A binder for this site on a VapC family toxin from Sphingomonadales faced a problem of mixed chemistry. Nonpolar side chains on the target's helices lay beside loops offering backbone groups and carboxylates, so one surface had to both pack against hydrocarbon and satisfy polar partners. The binder was a nanobody, numbered here sequentially along its chain. All structures and changes in binding were computed, and none was measured.

Target sequence: MASPESPLLLDTHVLVWAATGDPRLERIDIALLRDPARDLCVNAVVAFELADLQSRGRIALSEPIEFLQQHMDLRLIDFPTACWQIAATLPPIHGDPIDRMLIAHALHAGMTLVTADPIIRRYPVACA

Starting nanobody: EVQLVESGGGLVQTGDSLRLSCAASGSTSSFIVMAWFRQAPGKQRELVARVIGWVITKYADFAKVRFTISRDTAKQTVYLQMSSLRPEDTAVYYCAVETSRKTYWGQGTQVTVSS

The two are predicted to dock like this:
């Protein structure tokens, strides 16, 4: 029987690269995104960041998160209140509040954070 | 504003293979979901396969063994490789770009599989 694998929590850039076919997706192990045994999770923080980037014209992807959810079989998950304290107490290695909340959620819920950001890898969080 | 041009259809015999091509162009540079559909005479248009980005492919049950969808994102071209063709595969095959607001369709390419 296969070992249980932790759910994958996608950061915003990985979500966008996977949806658009951006070559930067090669910075991560694409086979993980294709593994039917792994849940592809997107939390409310990433959904908000996507919408914010879209409203500011910072990315070419214009499709809403629900469209991506439907076609990519994404599991949209809530951001637990308890993660706010974890994020607030993280060492000040990464200054971006969004990334700190993602690290906190992955730590809290035992998820693997899928990211190409080398700064995030300096935290004791499972990364792929 | 999205244009889709299919090619590669034709008359083939049962058991043959055929590769359909669809070139997408238009004002948007991001074609996230590209698909092939087919419509036999007197039947409803039905999905054959989808490709999302270049990560995810999805197939209708009848297609998942015999057909392969792929894309070249640099050229915005989607392909449908069809093998072991049967007379029941006879249909007009349509390329599509699916967006949250509407689906863009090509004019279609006829595939005819003779007994």

Initially, the binder's CDR1 lay against target A19, L61, E63, F67 and H71. CDR2 reached from target A18 and L25 across to H71, M72 and D73, while CDR3 met E63, P64 and F67. Each variant was built on the best design so far, and its substitutions were carried forward only if it improved on that design.

The pair I32->M and S100->G was flagged as probably far looser than the starting design. Binder I32 in CDR1 had packed against target A19, L61 and E63, and S100 in CDR3 had hydrogen-bonded to E63. No reliable complex emerged. Methionine's flexibility or the missing serine hydroxyl could have been responsible.

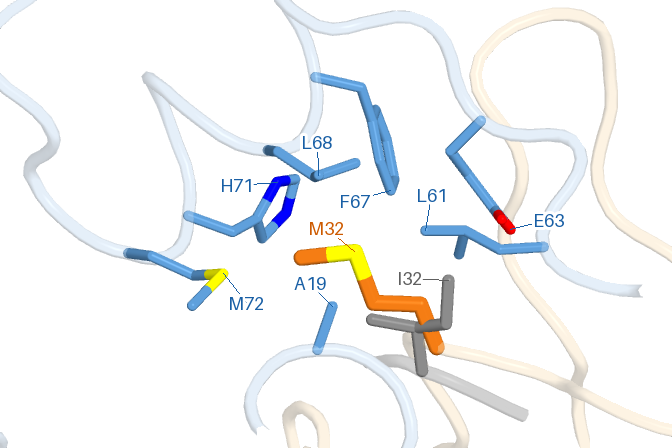
I32->M is shown near target A19, L61 and E63, with the old side chain gray, the new one orange and target residues blue. Here and below, any dashes link polar atoms that lie close in one sampled model; the description keeps to bonds found in a majority of the models.

The model suggested that G53->K and I56->R, both in CDR2, left affinity far lower. G53 had grazed the target from A18 to G21, and I56 had rested on target M72. The variant could not be placed with confidence, perhaps because long cations suited neither a close backbone approach nor a nonpolar contact.

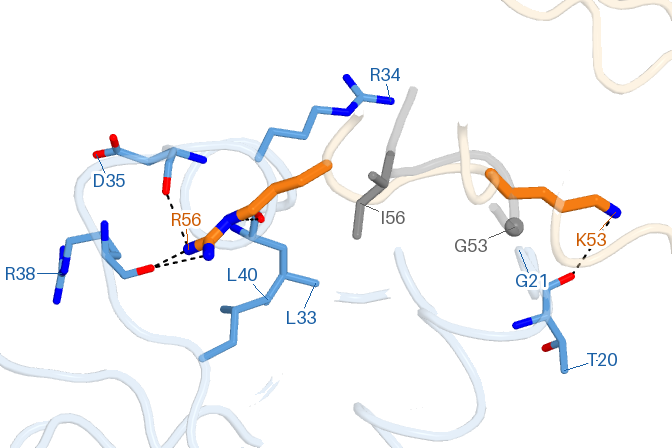
I56->R and G53->K are shown with target T20, G21, L33 and R34.

For V55->I with E98->D, predicted binding worsened sharply. Binder V55 had nestled among target A18, L25 and L33, its backbone bonded to R34, whereas E98 in CDR3 only brushed F67 and H71. Both changes were conservative, and without a dependable structure the loss remained unexplained.

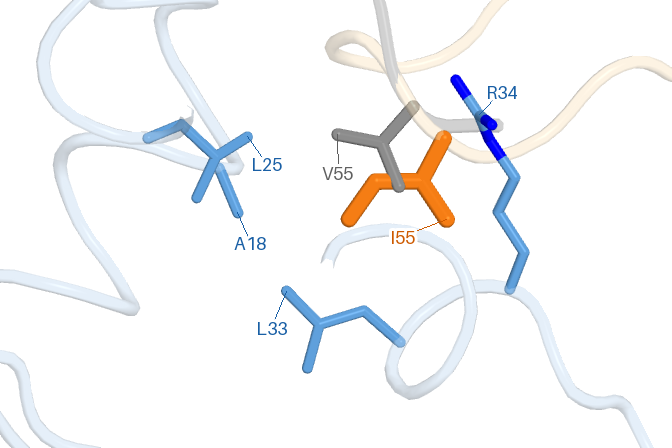
V55->I is shown with target A18, L25, L33 and R34.

With G53->I and S100->G in place, the binder was predicted to underperform the starting design badly. Its position became uncertain. A branched side chain may have crowded target A18 to G21, though the hydroxyl that had engaged E63 was also gone.

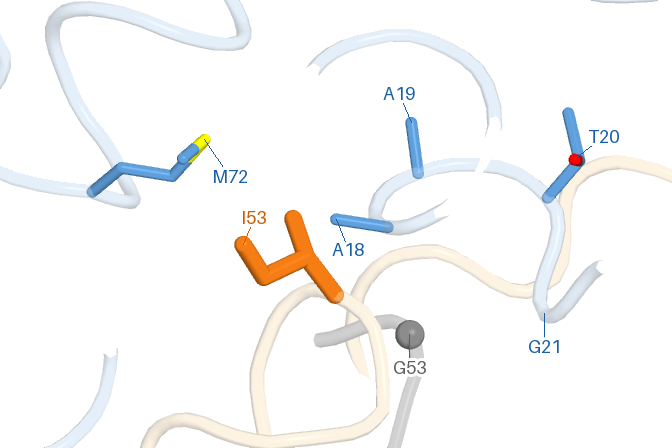
G53->I is shown with target A18, A19, T20 and G21.

G53->K with V55->I registered as probably much looser than the starting design. No convincing arrangement was found. Both substitutions added bulk to CDR2 near target A18, suggesting limited room, but neither had been tested alone.

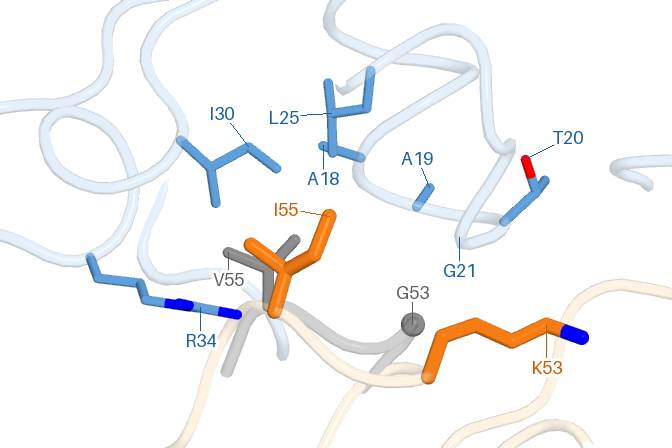
V55->I and G53->K are shown with target A18 to G21, L25 and R34.

In the model, T99->P and R101->G lowered affinity greatly. Binder T99 had only skimmed target E63 and F67, and R101 had no persistent partner. The binding mode was left unresolved; proline's rigidity and glycine's freedom may have reshaped CDR3 on either side of S100.

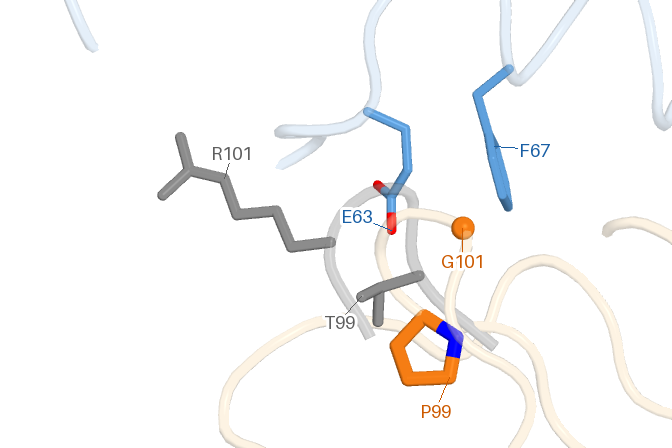
T99->P and R101->G are shown with target E63 and F67.

When R50->K and G53->Y were combined, computed binding deteriorated steeply. R50 in CDR2 had lain against target H71, and lysine preserved its charge. Again no secure complex formed. Every larger residue at binder position 53 had now accompanied a heavy loss, consistent with a space suited to glycine.

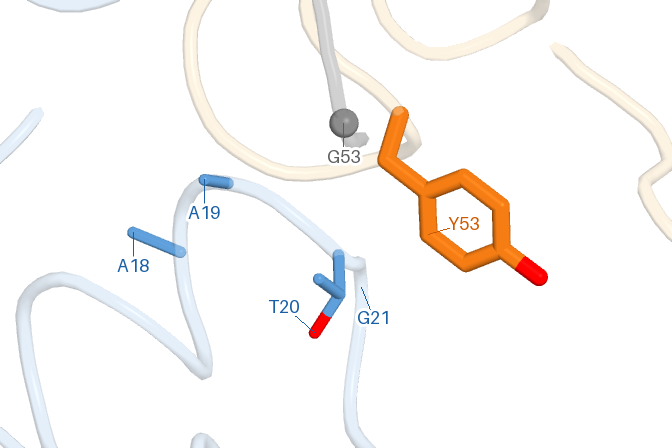
G53->Y is shown with target A18, A19, T20 and G21.

Carrying E98->T and S100->Y, the binder was expected to fall far short of the starting design. The model settled on no clear orientation. E98 had made little contact, so the likelier difficulty was an aromatic ring where a small serine had fitted against target E63, P64 and F67.

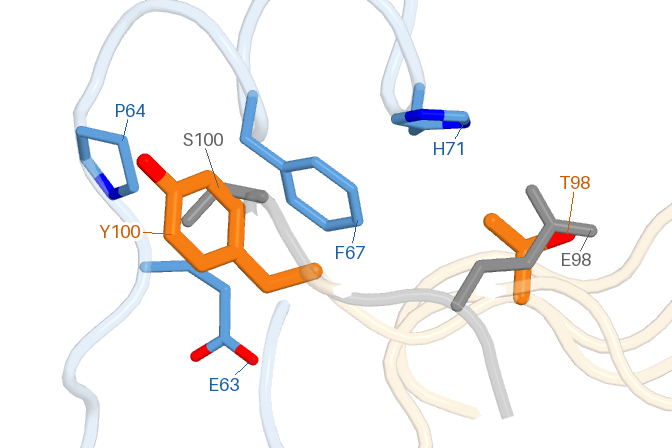
S100->Y and E98->T are shown with target E63, P64, F67 and H71.

I32->V with T99->S was flagged as probably tighter than the starting design. The shorter valine kept target A19 and E63 and exchanged L61 for F67 and L68, while position 99 remained peripheral. Binder S29 gained hydrogen bonds to target S62 and the backbone of A60. CDR1 may have seated more closely, although the substitutions were not separated. Both were carried forward.

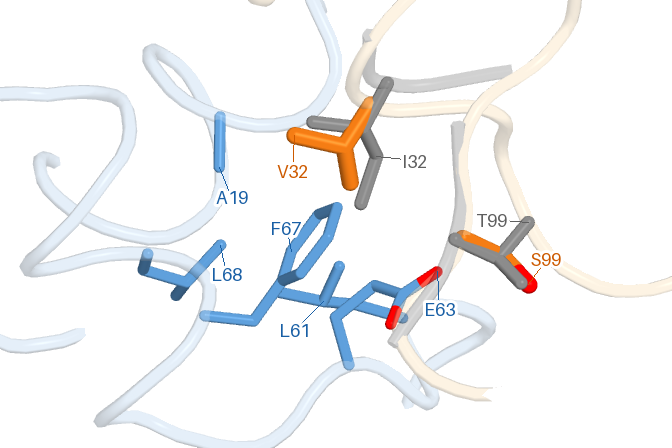
I32->V and T99->S are shown with target A19, L61, E63, F67 and L68.

The model suggested that S29->D and S100->K left affinity far below that of the best design so far. No trustworthy structure resulted. Aspartate could not donate serine's side-chain hydrogen bonds to the target loop at A60 and S62, and lysine, though complementary in charge to E63, may have been too long.

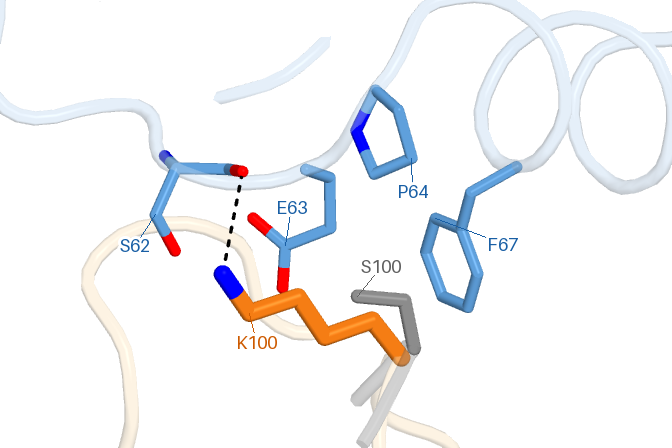
S100->K is shown with target S62, E63, P64 and F67.

For I52->V with E98->R, predicted binding worsened greatly. Valine in CDR2 retained isoleucine's contacts with target H71 and M72 and added A19, while arginine packed against F67. Binder S29 lost its hydrogen bonds, but the contacts gave no clear account of so large a decline.

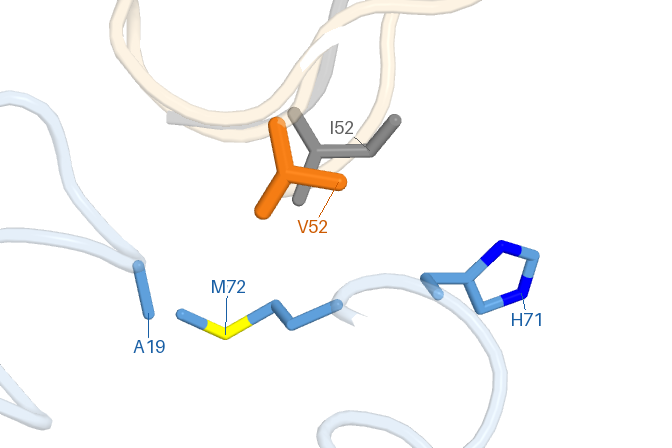
I52->V is shown with target A19, H71 and M72.

With V32->R and R50->K, the binder was predicted to trail the best design so far by a wide margin. Valine had packed among target A19, E63, F67 and L68; arginine merely grazed A19, and binder S29 lost its bonds. K50 gained a hydrogen bond to target H71, apparently too little to offset vacating a largely nonpolar patch.

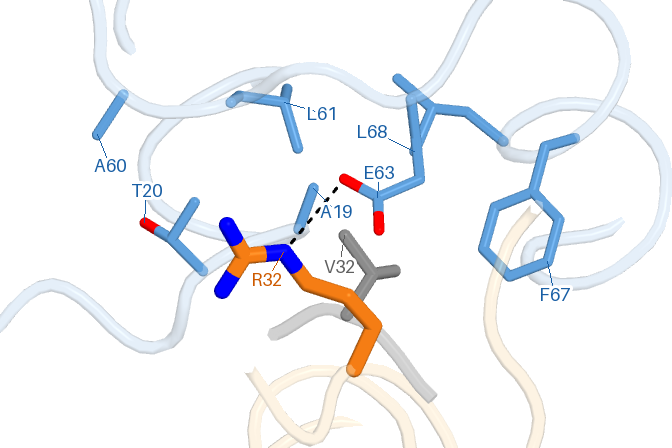
V32->R is shown with target A19, E63, F67 and L68.

R50->T with S100->R emerged as probably far looser than the best design so far. Its placement was indeterminate. R50 had by then only a glancing contact with target H71, which directed suspicion toward another bulky residue beside E63 and P64.

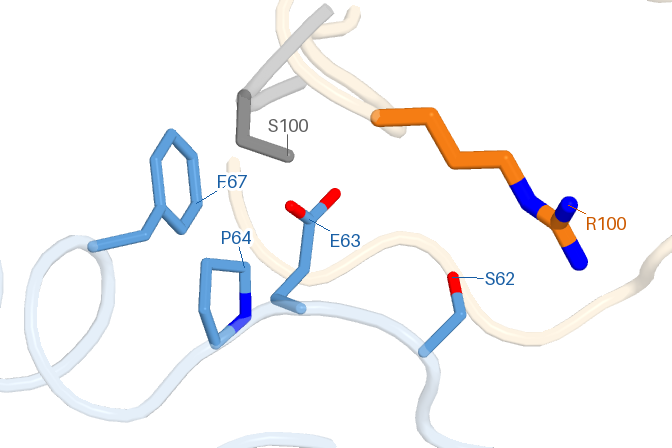
S100->R is shown with target S62, E63, P64 and F67, the variant laid onto the earlier design's pose.

According to the model, I52->F and S99->P reduced affinity drastically. No credible complex remained to inspect. Phenylalanine may have overfilled isoleucine's place against target H71 and M72, or proline may have distorted CDR3.

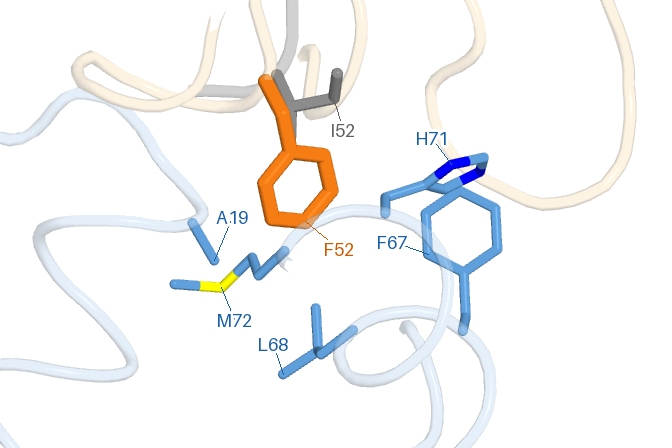
I52->F is shown with target A19, F67, H71 and M72.

Under F31->I and S99->T, computed binding improved. Position 31 in CDR1 still only brushed target A19 and T20, and the restored threonine stayed marginal to E63 and F67. Binder S30 gained packing against target A60, as did R50 against H71, while S29 lost its hydrogen bonds, showing that those were dispensable. Any benefit seemed indirect. Both substitutions were kept.

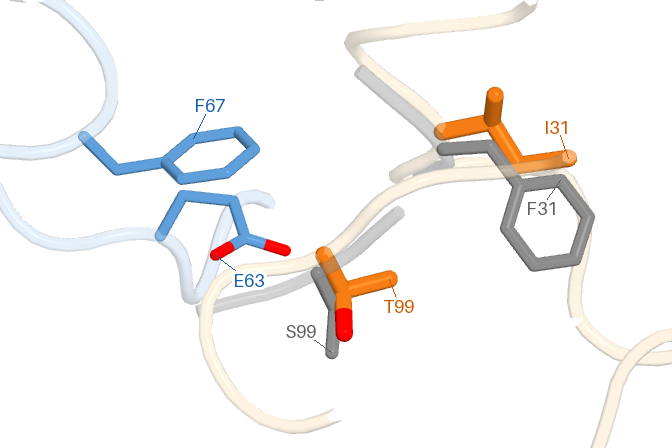
F31->I and S99->T are shown with target E63 and F67.

With T28->N and W54->S in place, the binder was predicted to outperform the best design so far. Position 28 in CDR1 had no lasting contact before or after. W54 in CDR2 had packed against target G21, L25 and I30, with a backbone bond to R34; serine only skimmed A18 and G21. However, binder S30 traded packing on target A60 for a backbone hydrogen bond to it and packing on T20, and S29 bonded to S62 again. Removing the indole may have let the loops settle, though N28 could also have contributed. Both were carried forward.

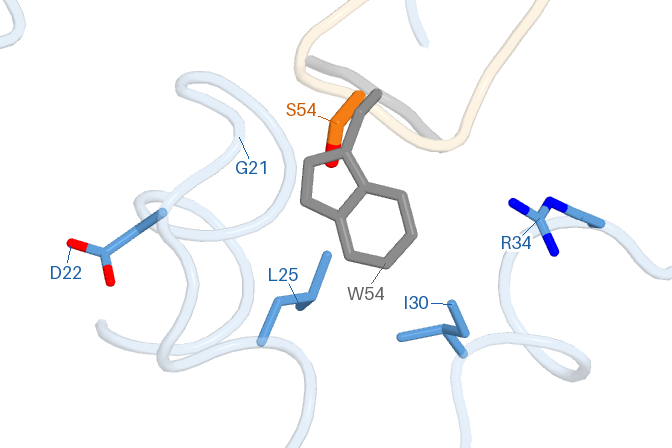
W54->S is shown with target G21, L25, I30 and R34.

S100->D with R101->S was flagged as probably indistinguishable from the best design so far, and was not retained. Aspartate lost the side-chain hydrogen bond to target E63 but kept the backbone bond and the packing against P64 and F67. Position 101 stayed uninvolved. That an acid was tolerated beside E63 suggested that compact shape mattered more than charge or the hydroxyl.

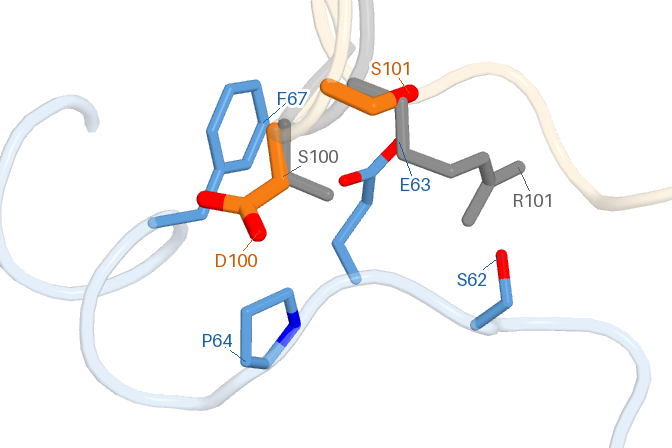
S100->D and R101->S are shown with target S62, E63, P64 and F67.

The model suggested that S30->R and I52->T left affinity lower than before. Arginine kept serine's contacts and added a salt bridge to target D22. Threonine still packed on H71 and M72 and bonded to the H71 backbone, but binder K58 lost its own bond to that backbone. The new polar contacts may not have repaid the cost of shedding water.

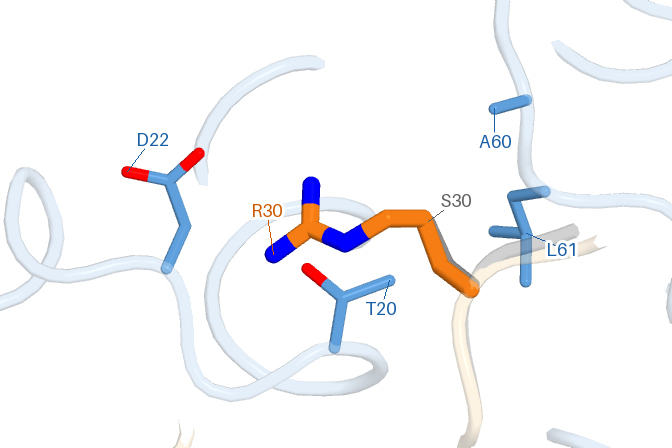
S30->R is shown with target T20, D22, A60 and L61.

The best design overall carried T28->N, F31->I, I32->V and W54->S. It was predicted to bind far better than the starting nanobody, with a confidently modelled interface.

Final sequence: EVQLVESGGGLVQTGDSLRLSCAASGSNSSIVVMAWFRQAPGKQRELVARVIGSVITKYADFAKVRFTISRDTAKQTVYLQMSSLRPEDTAVYYCAVETSRKTYWGQGTQVTVSS

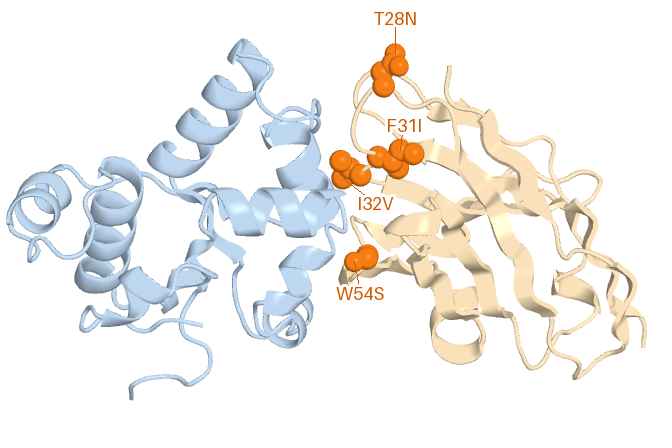
The final complex is shown with the target pale blue, the binder pale orange and the side chains that differ from the start as orange spheres.

The predictions favored compact nonpolar side chains at the center of this site: binder V32 against target A19, F67 and L68, V33 against F67 and H71, I52 and I56 at M72, and V55 against L25 and I30. Around them, binder S29 and S30 bonded to the target loop at A60 and S62, G53 to the backbone of A19, and framework T73 to that of G21. Binder R50 rested on target H71, and K58 paired with D73. Position 100 appeared to need a short polar residue, serine or aspartate, whose backbone could engage target E63, and position 54 did not need an aromatic ring. The predictions discouraged side chains at 53, glycine or bulky residues at 100, long residues at 32, proline at 99 and departures from isoleucine at 52. Because substitutions always came in pairs, each of these preferences remained an inference.